Shaping a nanobody against a Bradyrhizobium DUF2188 protein

An arginine on one strand of the target, a DUF2188 domain-containing protein from Bradyrhizobium, lay among the aromatic side chains of the starting nanobody. Around it spread a site of strands and loops rich in charged residues. No experiment stands behind the structures or binding outcomes described here; all are computed predictions.

Target sequence: MTKLPKYTLSHNDSRDRWELRQDKTRDLVKSFDTKADATAGGALSRALGKEGGSVKIEKISGGYQEERTFPRSADPRKSKG

Starting nanobody: QVQLVESGGRLVQTGGSLRLSCAASGDTSGVYDMGWFRQAPGKEREFVAAINLKSGKTYYADSVAGRFTISRDNAKNTVALQMNSLKPEDTAIYYCAAESLYDPDGSFRYWGQGTQVTVSS

Residues are numbered sequentially along each chain, without an antibody scheme. The arginine, target R26, rested against binder F37, F47, Y59 and F108. The binder's CDR2 loop met the target around D13 and S14, while CDR3 reached target R15 and R21. Each candidate was made from the best design so far, called the parent sequence.

The first candidate combined S100T, L101S and D103L in CDR3. Binder S100 and D103 had made backbone hydrogen bonds with target R15, and L101 had leaned on target S14 and R15. Introducing these swaps was predicted to raise binding, and all were kept. S101 hydrogen bonded to R15, L103 retained the backbone bond, and T100 had no lasting contact. Binder Y32 and N52 gained hydrogen bonds to target R21 and N12, respectively. The loops may have settled more favorably, but no single swap could be credited.

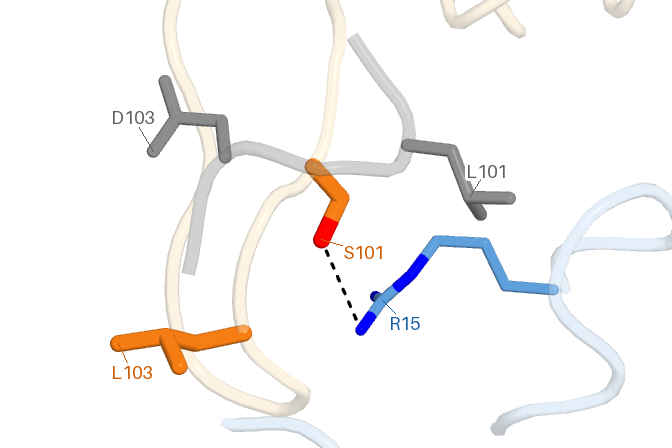
L101S and D103L are shown beside target R15, with old side chains in gray, new ones in orange and target residues in blue. Here and below, any dashes link polar atoms that lie close in one sampled model; some don't hold up in repeat predictions, and the text doesn't count them.

The next candidate paired K57H in CDR2 with P104Y in CDR3. Binder K57 had hydrogen bonded to the backbone of target H11, and P104 had made backbone bonds with target R15 and S31. Our model estimated that the pair greatly diminished binding, and the parent sequence stood. No reliable complex emerged. Histidine may have lacked lysine's reach, or tyrosine may have disturbed the loop.

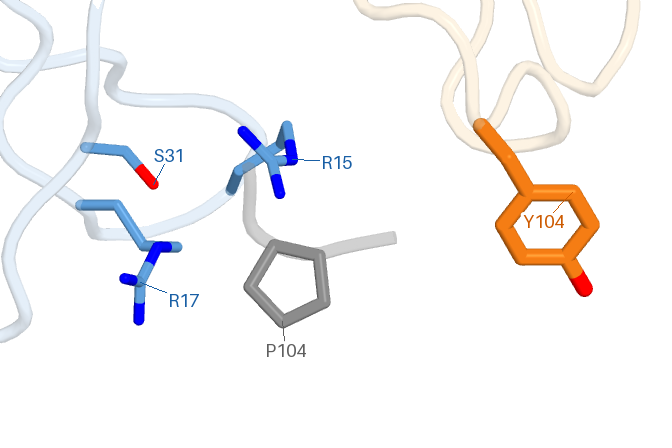
P104Y is shown with target R15, R17 and S31.

T100D and L103D put acids into CDR3, where T100 had no regular partner and L103 made a backbone bond with target R15. With these swaps, the binder was expected to bind far less avidly, and both were dropped. It could not be placed with confidence. Closely spaced negative charges may have altered the loop's shape.

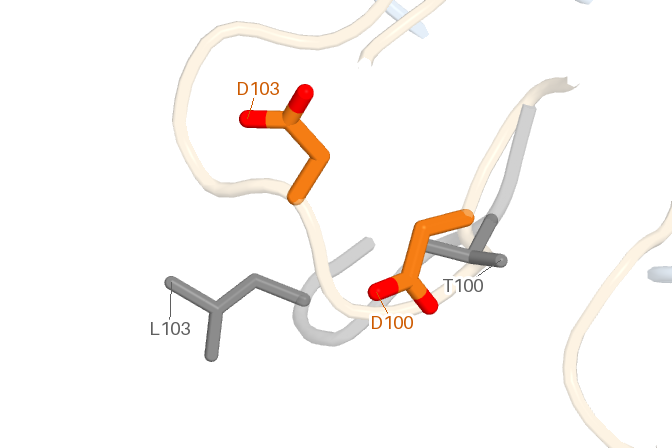
T100D and L103D are laid onto the parent's pose, with no target residue near enough to draw.

S55N changed a CDR2 serine that nestled against target D13 and hydrogen bonded to it. Introducing it lowered predicted binding, so serine stayed. Asparagine kept the bond but lost the close fit, and binder N52 and K54 lost contacts with target N12 and S14. The larger side chain probably nudged CDR2 away from this target loop.

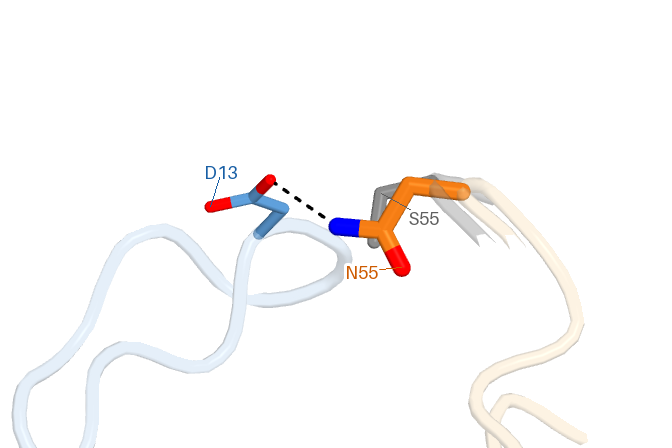
S55N is shown beside target D13.

Y59H in CDR2 came with P104L in CDR3. Binder Y59 had lain against target S10 and R26, while P104 made its backbone bonds with target R15 and S31. Our model estimated that the pair boosted binding, and both entered the parent sequence. H59 formed a hydrogen bond to target E58, whereas L104 found no stable contact and binder L103 lost its bond to R15. Histidine's ring can donate a hydrogen bond to a carboxylate, a plausible source of the gain, although this candidate did not separate the swaps.

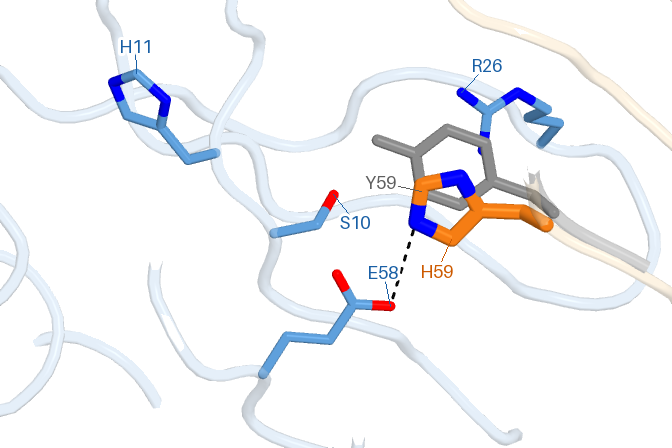
Y59H is shown among target S10, H11, R26 and E58.

Y102I, S107R and R109K all fell in CDR3. Binder Y102 had no persistent contact, and S107 grazed target R21 and L28. Binder R109 formed a salt bridge with target D27 and bonded to the backbone of T25 and R26, though it lay near the target's positive R21. With these swaps, the binder was expected to bind about as before, and they were not adopted. None of the new residues held on to the target. The contacts of R109 may thus have been worth little, or their loss was offset.

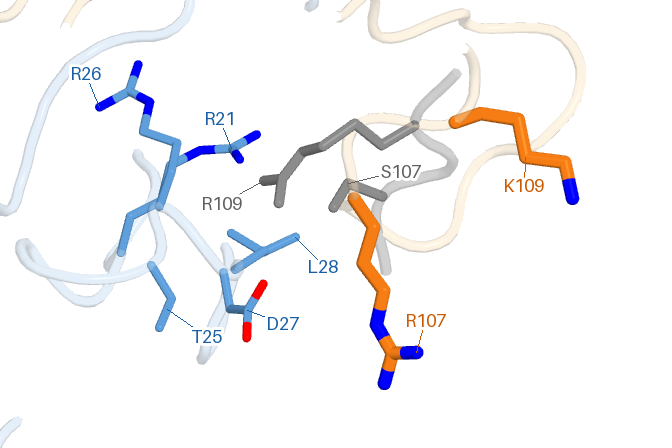
S107R and R109K are shown with target R21, T25, R26, D27 and L28.

K57R replaced the CDR2 lysine, which now bonded to the backbone of target H11 and I60, formed a salt bridge with D13 and touched G62. Introducing it was predicted to lower binding sharply, and lysine was retained. No dependable pose was found. Since arginine preserved the charge, shape was the likely problem: its broad, flat end may not have fitted where lysine's compact amino group did.

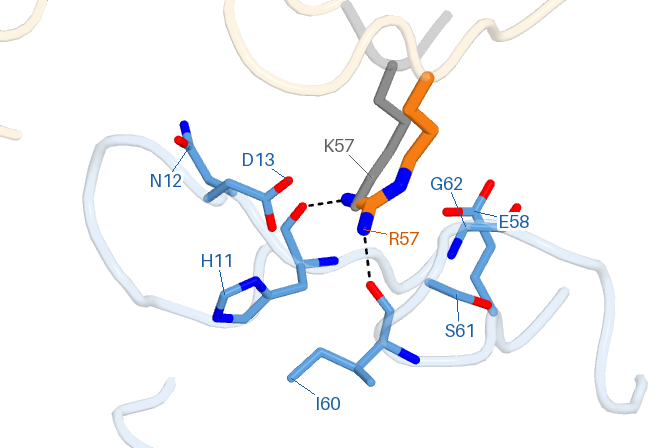
K57R is shown among target H11, D13, I60, G62 and their neighbors.

Another candidate carried D33E in CDR1, H59Y and R109F. Binder D33 had formed a salt bridge with target R26, H59 had bonded to target E58, and R109 had engaged target T25, R26 and D27. Our model estimated that the set severely diminished binding, and it was discarded. The complex was too uncertain to read. Polar contacts in every CDR had been altered together, so the blame could not be assigned.

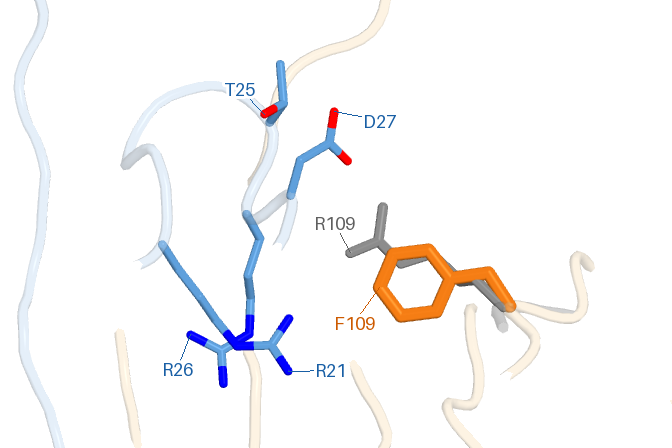
R109F is shown with target R21, T25, R26 and D27.

H59V alone replaced the binder histidine that bonded to target E58. With this swap, the binder was expected to bind much less avidly, so histidine remained. Valine only brushed target R26, and binder D62 lost its salt bridge to target K6. A short, nonpolar side chain had nothing to offer E58, which probably explained the loss.

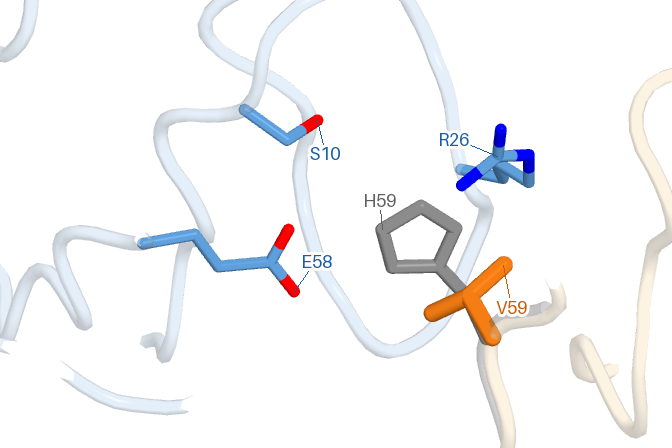
H59V is shown with target S10, R26 and E58.

S101G removed a CDR3 side chain that by now made only glancing contact with target R15. Introducing it was predicted to raise binding, and it joined the parent sequence. G101 made a backbone hydrogen bond with R15, and binder L103 recovered its own, although binder D62 let go of target K6. Glycine can adopt backbone angles that other residues resist, which may have let the loop close around the arginine.

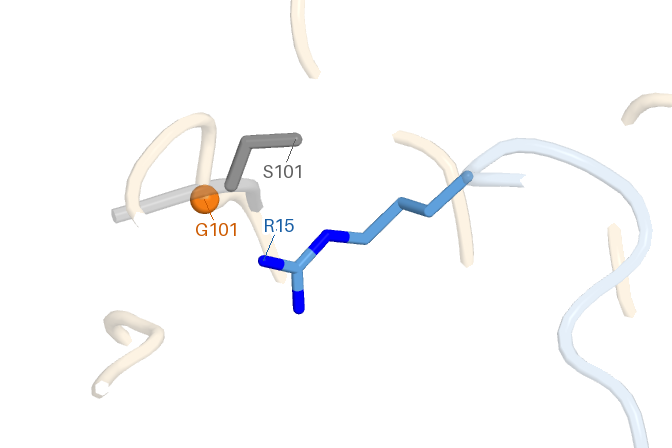
S101G is shown beside target R15.

K57P exchanged the binder lysine linking target H11, D13 and I60 for proline. Our model estimated that this greatly diminished binding, and it was set aside. No trustworthy arrangement of the chains resulted. Proline offers neither a charge nor a hydrogen bond donor, so it presumably could not sustain those links.

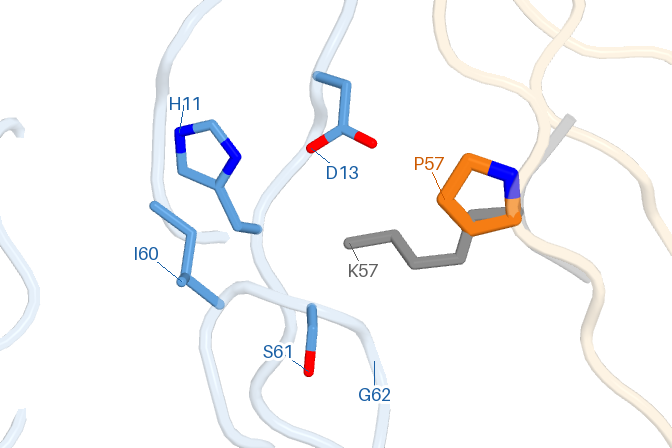
K57P is shown with target H11, D13, I60, S61 and G62.

N52S shortened a CDR2 residue that hydrogen bonded to target S14. With this swap, the binder was expected to bind less avidly, and asparagine was kept. Serine scarcely reached S14. Binder D33 and A50 lost contact with target R26, while binder H59 gained a bond to it and E99 paired with target R15. Serine was probably too short to preserve the original bond, and the rearrangement did not appear to compensate.

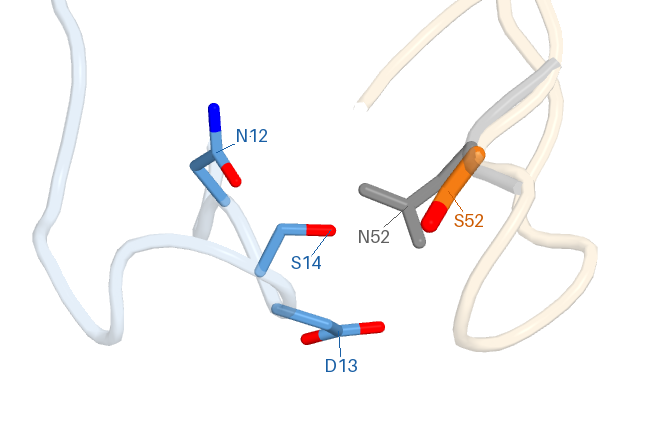
N52S is shown with target N12, D13 and S14.

H59Y was then combined with G106D in CDR3. Binder H59 had bonded to target E58, and G106 had skimmed target R15. Introducing the pair was predicted to lower binding steeply, and neither was kept. The binder's placement was unresolved. Losing the E58 bond was a plausible cause, with the aspartate's part unknown.

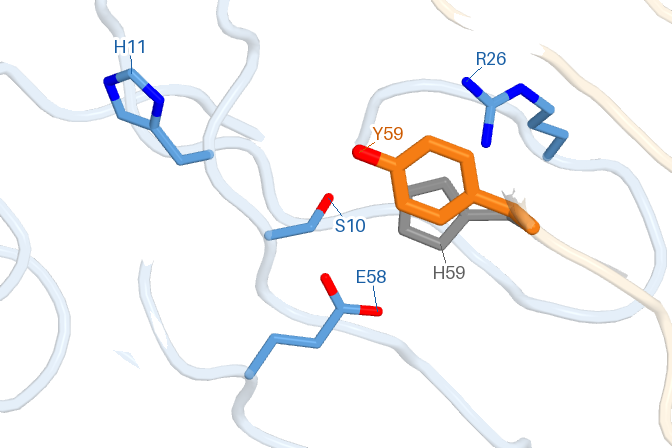
H59Y is laid onto the parent's pose beside target S10, H11, R26 and E58.

D33V, L103Q and L104N came together. Binder D33 had paired with target R26, L103 had made its backbone bond with target R15, and L104 now rested on target R17 and made a backbone bond with S31. Our model estimated that these swaps greatly diminished binding, and the parent sequence was unchanged. No credible complex was obtained. Either the missing charge or the polar replacements for the leucines could have been responsible.

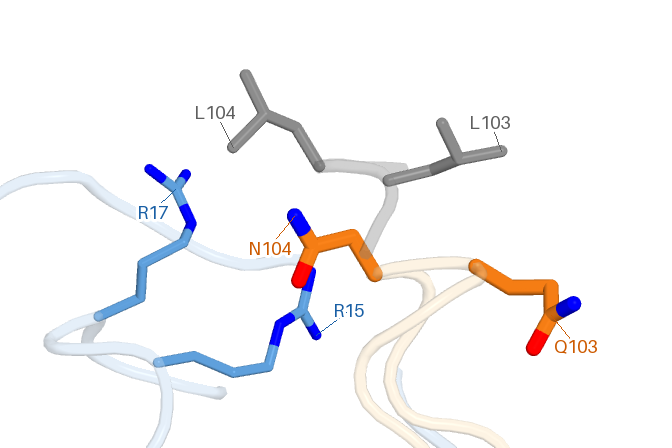
L103Q and L104N are shown with target R15 and R17.

L103D alone restored the starting aspartate at the CDR3 position that made a backbone bond with target R15. With it, the binder was expected to bind far less avidly, so leucine stayed. The binder shifted, leaving D103 in faint contact with target R77, while binder D33 and A50 parted from target R26 and Y32 from target N12. Aspartate had made the R15 bond in the starting design, so its cost here probably depended on the surrounding loop.

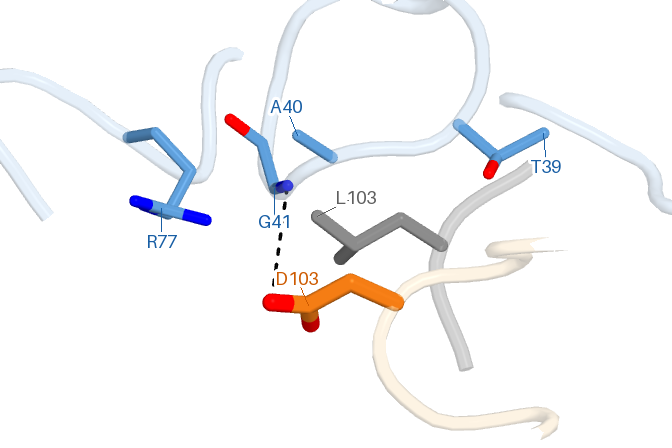
L103D is shown in the new pose with target T39, A40, G41 and R77.

D33E and H59Y were next joined by E99M in CDR3. Binder D33 and E99 had formed salt bridges with target R26 and R21, respectively, and H59 had bonded to target E58. Introducing the set was predicted to lower binding drastically, and it was rejected. The modelled pose was unreliable. Methionine could not have kept the salt bridge, but its effect was inseparable from those of the other swaps.

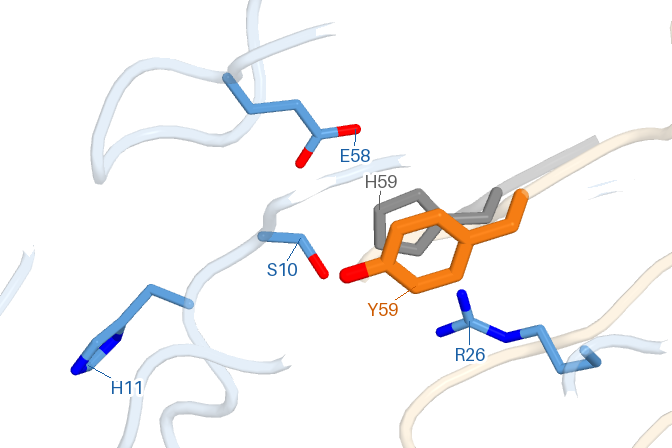
H59Y is shown near target S10, H11, R26 and E58.

G106R placed a long, positive side chain where a CDR3 glycine had lightly touched target R15. Our model estimated that it did not appreciably change binding, and glycine remained. The arginine merely grazed target R15 and L28, while target R26 gained a bond with binder H59 and lost its contact with A50. This position seemed to lie at the rim, with room to spare and little to grip.

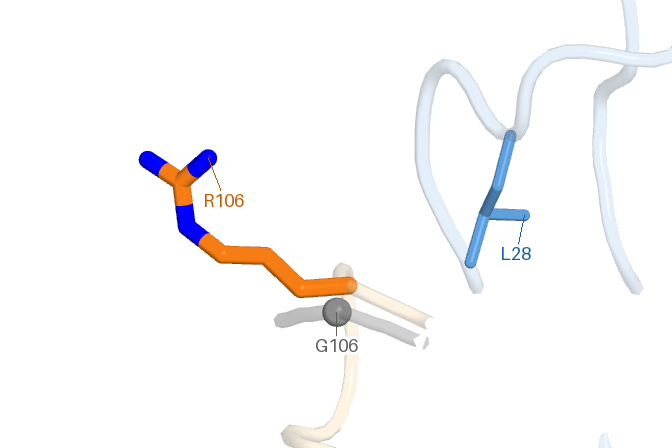
G106R is shown beside target L28.

H59Y on its own returned the starting tyrosine to the binder position that bonded to target E58. With this swap, the binder was expected to bind far less avidly, and histidine was retained. Tyrosine lay against target D23 and R26 without bonding to E58, and binder K57 lost its bond to the backbone of target I60. Together with the valine result, this suggested that histidine had both the size and the chemistry for E58. It may also have accounted for much of the loss in the combinations containing H59Y.

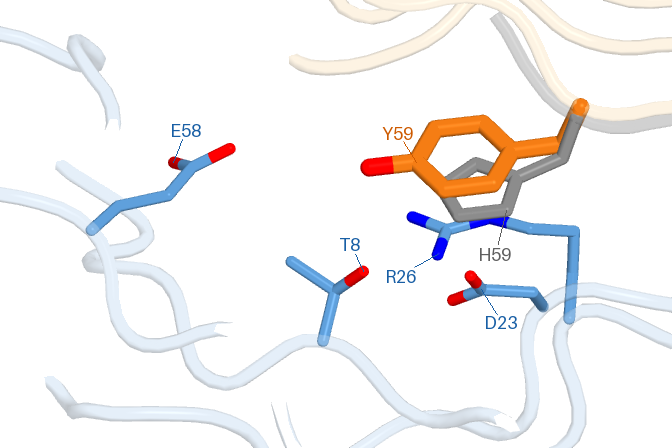
H59Y is shown with target T8, D23, R26 and E58.

The best design overall was the parent sequence established by S101G. It differed from the start by Y59H, S100T, L101G, D103L and P104L, and was predicted to bind far better, with a confidently modelled interface.

Final nanobody: QVQLVESGGRLVQTGGSLRLSCAASGDTSGVYDMGWFRQAPGKEREFVAAINLKSGKTHYADSVAGRFTISRDNAKNTVALQMNSLKPEDTAIYYCAAETGYLLDGSFRYWGQGTQVTVSS

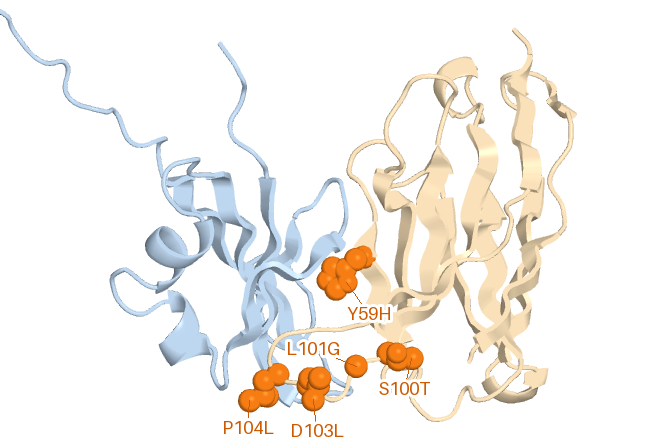
The whole final complex is shown with the target in pale blue, the binder in pale orange and side chains that differ from the start as orange spheres.

The predictions favored a precisely fitted polar CDR2: lysine at binder position 57 for target D13 and the backbone of H11 and I60, histidine at 59 for target E58, asparagine at 52 for target S14, and a small serine at 55 for D13. In CDR3 they favored glycine at 101 and leucine at 103, both making backbone bonds with target R15. The best design also surrounded target R26 with binder D33, F37, F47 and A50, paired binder E99 with target R21, and laid binder L104 on target R17, although none of these positions was tested alone.

Binder position 106 tolerated arginine, and positions 102, 107 and 109 tolerated a joint change, without predicted gain. The swaps to avoid, by these predictions, were aspartate at 103 in the remodelled loop, valine or tyrosine at 59, serine at 52, asparagine at 55, and replacement of lysine 57, even by an arginine of the same charge.